Biochemist: Our target is a peptidase S24-like protein from Bacillota, possibly just one domain of it. What does its site look like?

Structural biologist: It is a largely hydrophobic patch of strands bordered by acidic loops. The structures and verdicts here all come from predictions, with nothing measured.

Biochemist: The target sequence is MTEIGIDDGDLVLIRQQDHADEGQIVVALVEREDATLKRYFPEPKKKRIRLHPENSSMADIYADAKDVIIQGVAVKVIKVNDLS

The binder, a nanobody, starts as QVQLQESGGGLVQAGGSLRLSCAASGRTSNLQNMGWFRQAPGTEREFVAAIIIRGGTTYYADSVKGRFTISIDKAKNTVYLQMNSLKPEDTAVYYCAAGDVRGGAIVFRYWGQGTQVTVSS

Backbone model:
């Protein structure tokens, strides 16, 4: 899956919903903390979710599936550097 | 959560002005940005303007720079869009949006129902 990442100053349009498909960029709560813009990779056999940062070299975050609450998915990213 | 209610839309002659308002209610203490988008029939929703609440920084689409001004009344949790020198191509449904800043990205997750602006020639 090759999608353009999210950089500082980009605009991200979120559709509020409680579910996501693999690879979508989500807004979520992880252990009751406001979530980050991360790609959603469920691992059902391990009952966990891998969340992959889009705009940094930070390591993936793994959380128990029960601790992840999806609040929405990104439906559009407007790249400030690509606007011309 | 957060509810956004737009007002101020209508029919106006080209060259005219309108001021849109958007009042935010509910759990507004976590909002960090508000803005305006628009959508004409058969097109994608287009960015118009945004404001970062704390510092007052504003952003505009090139197509509206110099004609539109976004502002905020923090006490009323209300954002405004002053639209001057209106053109027929400004005709669209205007949506208020709000959200927060994540990792430097400006996120819009709450949306109003929209207000129609029609600019006649």
């Amino acid at each position: 899956m090759t999608e353009i990442g999210i950089d500082d100053g980009d605009l991200v349009l979120i559709r509020q919903q409680d579910h996501a498909d693999e690879g979508q960029i989500v807004v979520a709560l992880v252990e009751r903390e406001d979530a980050t813009l991360k790609r959603y990779f469920p691992e059902p056999k391990k009952k966990r979710i891998r969340l992959h940062p889009e705009n940094s070299s930070m390591a993936d975050i793994y959380a128990d599936a029960k601790d992840v609450i999806i609040q929405g998915v990104a439906v559009k990213v407007i790249k400030v550097n690509d606007l011309s | 959560q957060v509810q956004l209610q737009e007002s101020g839309g209508g029919l106006v002659q080209a060259g005219g002005s309108l001021r849109l308002s958007c009042a935010a209610s509910g759990r507004t203490s976590n909002l960090q940005n508000m803005g305006w988008f628009r959508q004409a029939p058969g097109t994608e929703r287009e960015f118009v303007a945004a404001i970062i609440i704390r510092g007052g920084t504003t952003y505009y689409a090139d197509s509206v720079k110099g004609r539109f001004t976004i502002s905020i009344d923090k006490a009323k949790n209300t954002v405004y869009l002053q639209m001057n020198s209106l053109k027929p191509e400004d005709t669209a449904v205007y949506y208020c949006a709000a959200g927060d800043v994540r990792g430097g990205a400006i996120v819009f997750r709450y949306w109003g129902q929209g207000t129609q602006v029609t600019v006649s020639s």

Numbering runs sequentially along each chain, without an antibody scheme. How do they meet?

Structural biologist: The nanobody's CDR3 loop pairs backbone to backbone with the target between Gly9 and Ile14. Its framework adds Phe47 against target Leu11, Phe37 and Trp111 against Leu13, and a salt bridge from Glu44 to target Lys76.

Biochemist: The first trial makes Gly104→Ala and Val107→Ile in CDR3. What happens?

Structural biologist: Predicted binding is greatly reduced. Gly104 hydrogen-bonds to target Gly9 through its backbone, and Val107 rests on target Ile14. The variant has no reliable pose, so neither mutation can be singled out.

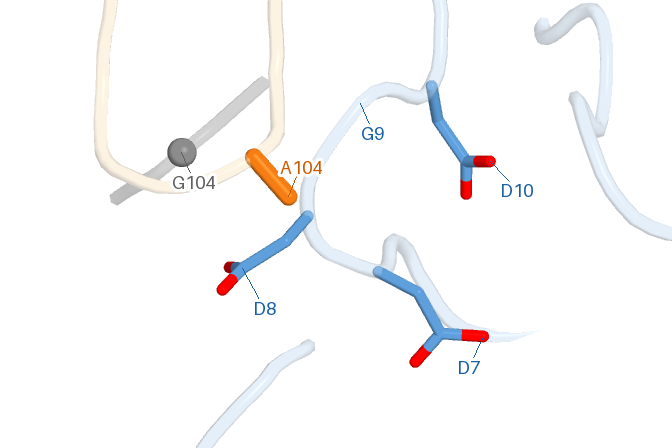
Gly104→Ala overlaid on the earlier pose near target Asp8 and Gly9, with old side chains gray, new ones orange and target residues blue. Dashes in these pictures mark polar contacts in a single prediction; only those that persist from model to model count as bonds in the text.

Biochemist: What about Arg109→Thr, also in CDR3?

Structural biologist: Predicted binding is essentially unchanged. Arginine lies against target Ile14, and threonine touches both Ile14 and Gln16, so the charge seems dispensable. We keep the starting sequence.

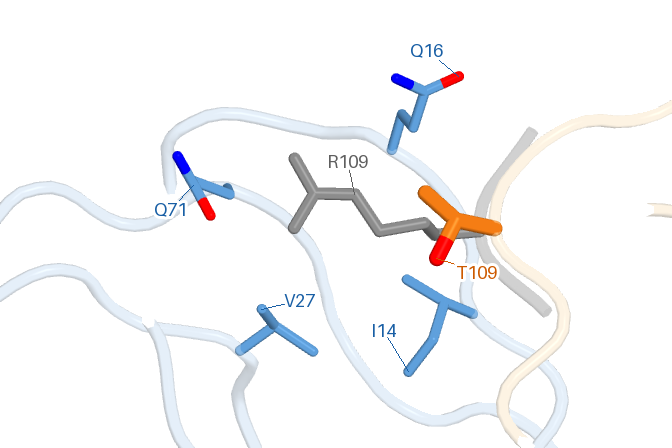
Arg109→Thr near target Ile14 and Gln16.

Biochemist: And Phe108→Tyr with Arg109→Lys?

Structural biologist: Computed binding goes down sharply. Phe108 packs against target Leu11 and pairs with the Val12 and Ile14 backbone. A hydroxyl might suit that greasy spot poorly, but there is no trustworthy pose, and lysine's share is unknown.

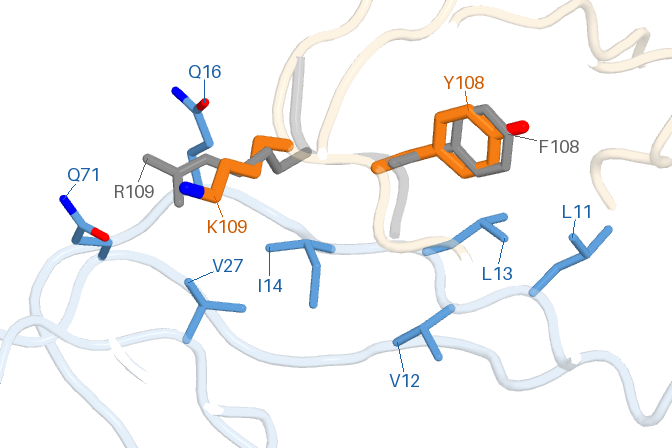
Phe108→Tyr and Arg109→Lys overlaid on the earlier pose, near target Leu11, Leu13 and Ile14.

Biochemist: How do Ala105→Phe and Tyr110→Ala fare?

Structural biologist: They are expected to hurt badly. Ala105 grazes target Ile6, Asp10 and their neighbours, while Tyr110 leans on target Gln16. Crowding at 105 or losing the ring at 110 could be responsible; no convincing complex emerges to tell us.

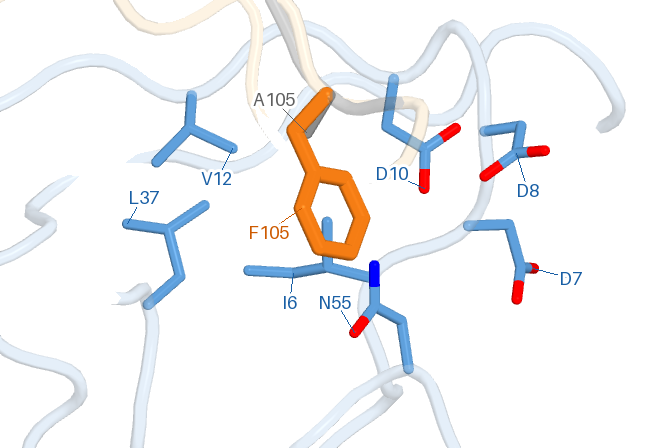
Ala105→Phe overlaid on the earlier pose, near target Ile6, Asp10 and Leu37.

Biochemist: Next come Gly104→Asn and Tyr110→His.

Structural biologist: That pair is far inferior by the score. It alters the residues meeting target Gly9 and Gln16, but the placement is too uncertain to explain why.

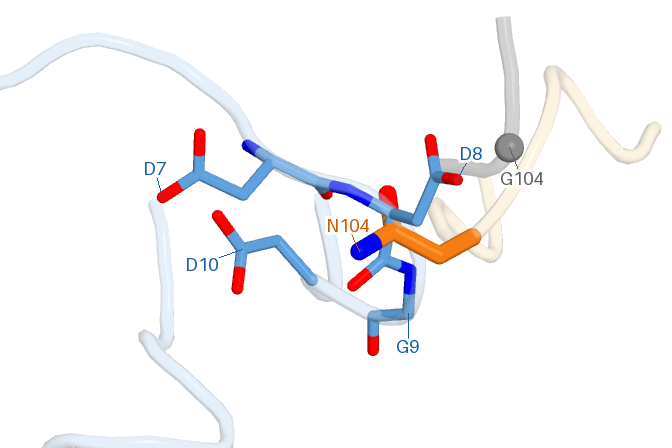
Gly104→Asn overlaid on the earlier pose, near target Asp8 and Gly9.

Biochemist: What of Ile106→Leu with Tyr110→Ala?

Structural biologist: Predicted binding is again heavily reduced. Ile106 pairs with the backbone of target Asp10 and Val12 and contacts Leu11; the variant lacks a dependable pose. Every replacement of Tyr110 so far accompanies a collapse, though never as the sole mutation.

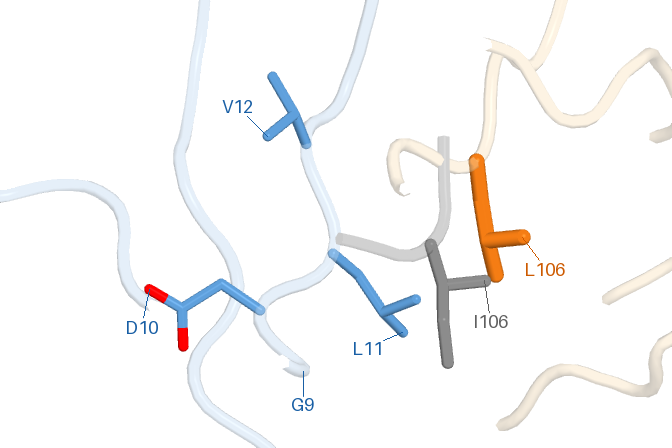
Ile106→Leu near target Asp10, Leu11 and Val12.

Biochemist: And Gly104→Ser with Phe108→Met?

Structural biologist: Computed binding goes up, and this becomes the working design. Ser104 keeps the backbone bond to target Gly9 and adds a hydrogen bond to Asp8, a natural partner for a hydroxyl. Flexible Met108 preserves the backbone pairing and settles against target Leu13. The nanobody's Val101 also gains packing on target Val27 and Thr36. Either mutation could carry the gain.

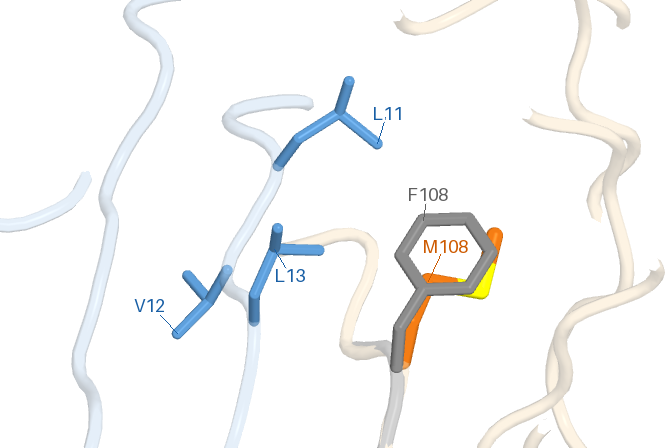
Phe108→Met near target Leu11, Val12 and Leu13.

Biochemist: From there, what do Arg102→Pro and Ala105→Ser do in CDR3?

Structural biologist: They are expected to help, and both are carried forward. Arg102 has a salt bridge to target Asp34 and a backbone bond to Ala35, whereas proline only brushes Ala35. Ser105 hydrogen-bonds to target Glu54, and the nanobody's Val101 now packs on Ala35. Proline may stiffen the loop usefully, but its effect cannot be separated from serine's.

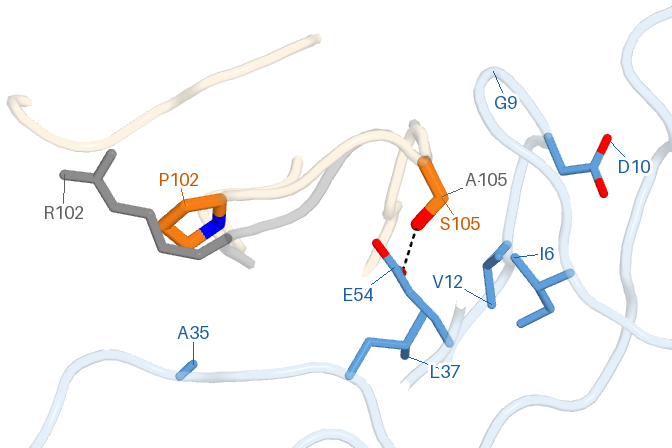
Arg102→Pro and Ala105→Ser near target Asp10, Ala35 and Glu54.

Biochemist: What does Arg109→Thr do in this background?

Structural biologist: Predicted binding is improved, so it joins the working design. Arginine here packs against target Ile14, Gln16 and Val27 and hydrogen-bonds to Gln71; threonine only skims them. The nanobody's Pro102 gains contact with target Asp34, but the contacts don't really explain the gain. Since this mutation was neutral earlier, its value appears to depend on the surrounding loop.

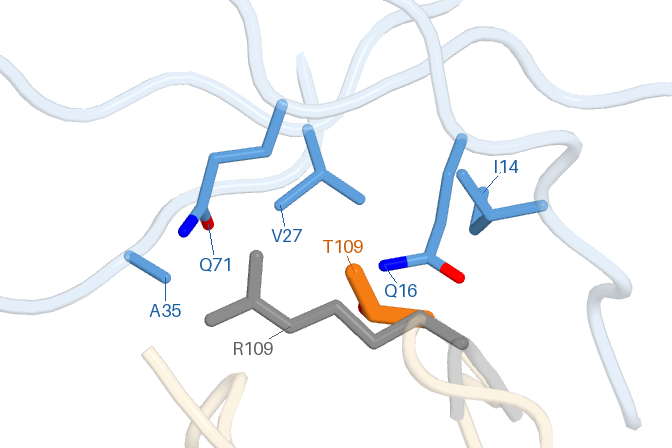
Arg109→Thr near target Ile14, Gln16, Val27 and Gln71.

Biochemist: Then Met108→Leu with Thr109→Val?

Structural biologist: This is inferior by the score. Leu108 retains the backbone pairing but loses the contact methionine now makes with target Leu11. Val109 packs against target Ile14 and Val27, yet the nanobody's Tyr60 loses its backbone bonds to target Ser84. Those losses may outweigh the added packing.

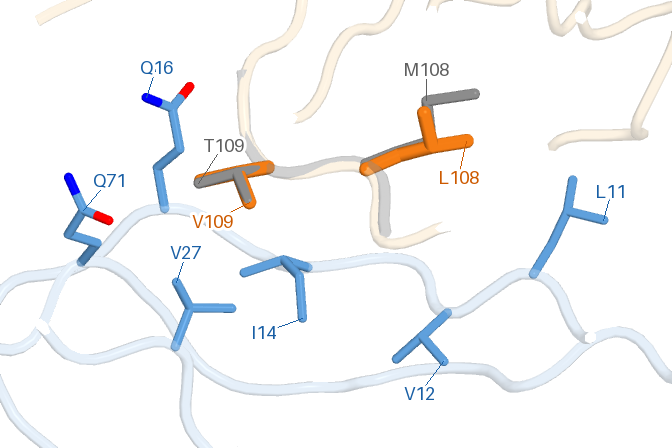
Met108→Leu and Thr109→Val near target Leu11, Ile14 and Val27.

Biochemist: How about Ser104→Ile and Ser105→Gln?

Structural biologist: Computed binding holds about level, so the serines stay. Ile104 gives up the hydrogen bond to target Asp8 but still packs there and bonds to the Gly9 backbone. Gln105 reaches target Ile6, where serine now makes only glancing contact. The Asp8 bond looks replaceable, at least in this pairing.

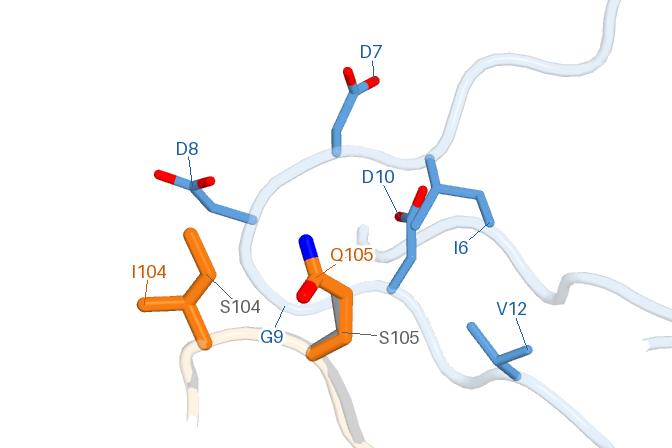
Ser104→Ile and Ser105→Gln near target Ile6, Asp8 and Gly9.

Biochemist: And Ile106→Met alone?

Structural biologist: Predicted binding is about the same, and it is not adopted. Methionine, similarly hydrophobic, reproduces isoleucine's packing on target Leu11 and its backbone bonds to Asp10 and Val12.

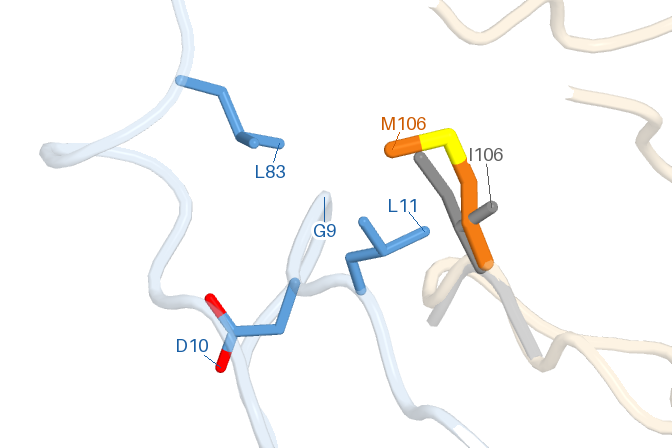
Ile106→Met near target Asp10, Leu11 and Leu83.

Biochemist: What follows from Asp100→Pro and Ile106→Val, both in CDR3?

Structural biologist: Computed binding goes down steeply. Pro100 packs against target Ala35, which aspartate hardly reaches, and Val106 keeps isoleucine's contacts. The nanobody's Tyr60 loses a bond to target Ser84, but other contacts appear, so the size of the drop is unexplained. Proline might distort the loop.

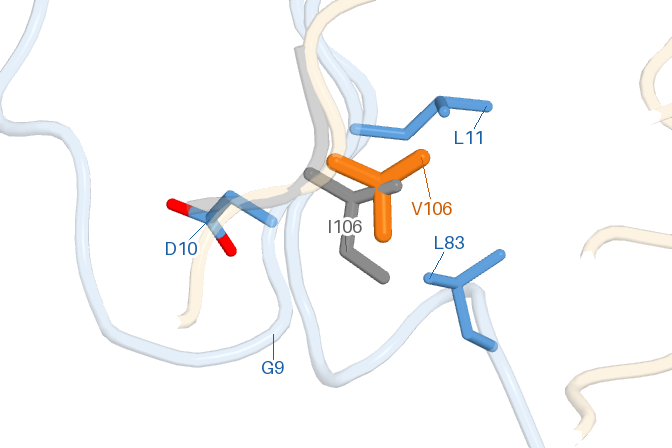
Ile106→Val near target Asp10, Leu11 and Leu83.

Biochemist: What about Thr58→Asp, over in CDR2?

Structural biologist: It is expected to make little difference, and Thr58 stays. Both residues scarcely touch target Ser84, so this position seems peripheral.

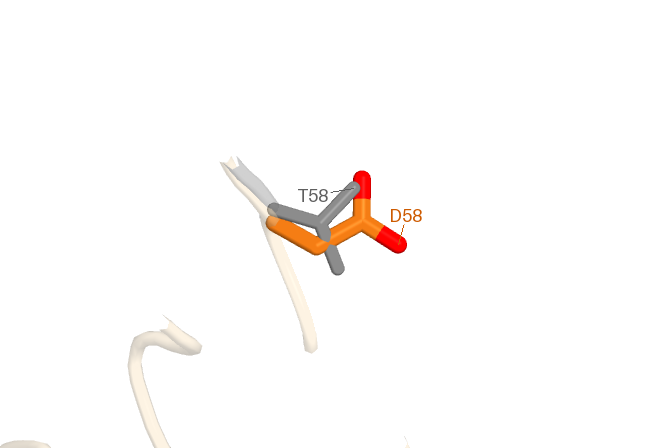
Thr58→Asp, with no target residue close enough to draw.

Biochemist: And Ser105→Leu with Tyr110→Phe?

Structural biologist: They are roughly equal to the working design by the score, and neither is kept. Leu105 adds packing on target Ile6 and Asp10. Phe110 lacks the hydroxyl with which tyrosine now bonds to target Gln71, though the nanobody's Gln1 picks up that partner. Gains and losses may cancel.

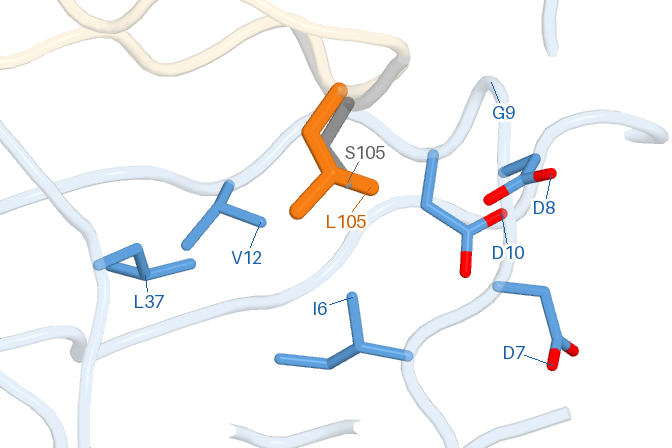
Ser105→Leu near target Ile6 and Asp10.

Biochemist: How does Asn30→Val in CDR1 do with Ile106→Phe?

Structural biologist: Predicted binding is much reduced. Val30 loses asparagine's faint contact with target Asp34. Phe106 maintains the backbone pairing and Leu11 contact, but the nanobody's Tyr60 bonds to target Ser84 disappear. The bulky ring might displace the target's tail, although valine could also contribute.

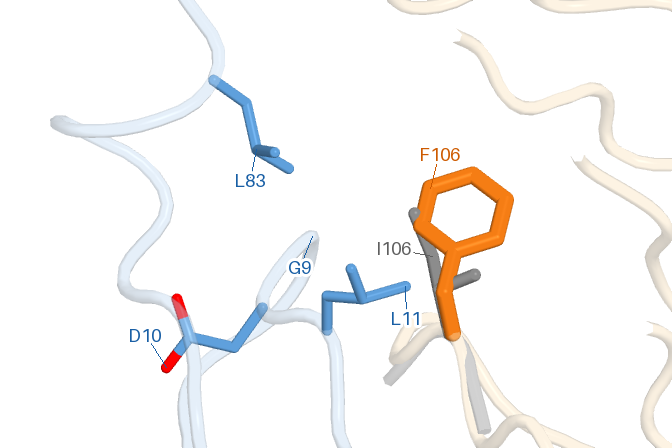
Ile106→Phe near target Leu11 and Leu83.

Biochemist: And Ile106→Leu with Val107→Thr?

Structural biologist: The combination is expected to hurt. Leu106 keeps isoleucine's contacts and adds target Gly9, while Thr107 still sits on target Ile14. A hydroxyl may be unwelcome against that hydrocarbon, or leucine's shape may fit less well; the contacts don't settle it.

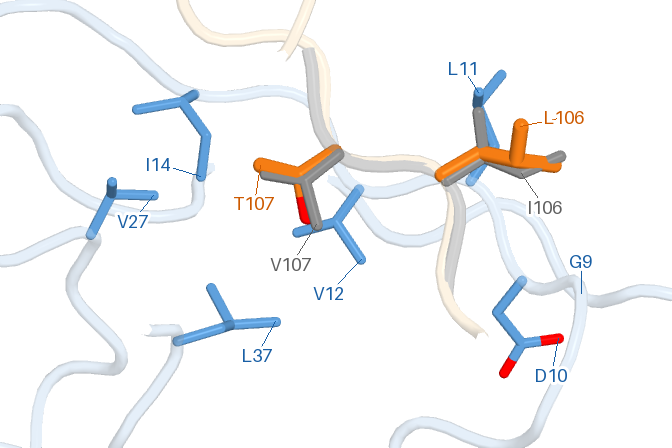
Ile106→Leu and Val107→Thr near target Leu11, Val12 and Ile14.

Biochemist: Which design comes out best overall?

Structural biologist: The one carrying Arg102→Pro, Gly104→Ser, Ala105→Ser, Phe108→Met and Arg109→Thr. It is far superior to the start by the score, with moderate confidence in its predicted interface.

Its sequence is QVQLQESGGGLVQAGGSLRLSCAASGRTSNLQNMGWFRQAPGTEREFVAAIIIRGGTTYYADSVKGRFTISIDKAKNTVYLQMNSLKPEDTAVYYCAAGDVPGSSIVMTYWGQGTQVTVSS

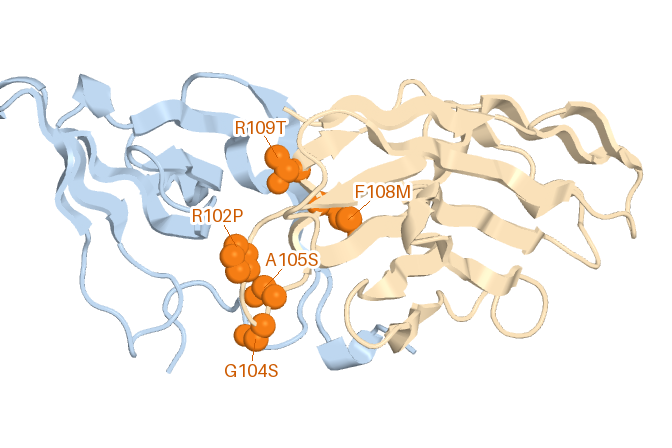
The final complex, with the target pale blue, the binder pale orange and side chains that differ from the start as orange spheres.

Biochemist: So what does this target want from a binder?

Structural biologist: The predictions favor a CDR3 that pairs through nanobody positions 104, 106 and 108 with the backbone of target Gly9, Asp10, Val12 and Ile14. Hydrophobic side chains go with that pairing: isoleucine or methionine at 106 and methionine at 108 against target Leu11, Val107 against Ile14, and Val101 against Val27, Ala35 and Thr36. The nanobody's Phe37, Phe47 and Trp111 cover target Leu11 and Leu13, while Glu44 holds target Lys76 and Tyr60 holds Ser84.

At the edges, they favor Pro102 and Thr109 over the arginines, serine at 104 beside target Asp8, and tyrosine or phenylalanine at 110. Position 105 accepts serine, glutamine or leucine in the combinations tried.

The things to avoid are less certain, because each comes from paired mutations: alanine or histidine at 110, phenylalanine at 105, proline at 100, tyrosine or leucine at 108, leucine, valine or phenylalanine at 106, and replacing Val107. Extra contacts alone do not reliably improve predicted binding, and variants that loosen Tyr60's hold on the target's tail score lower.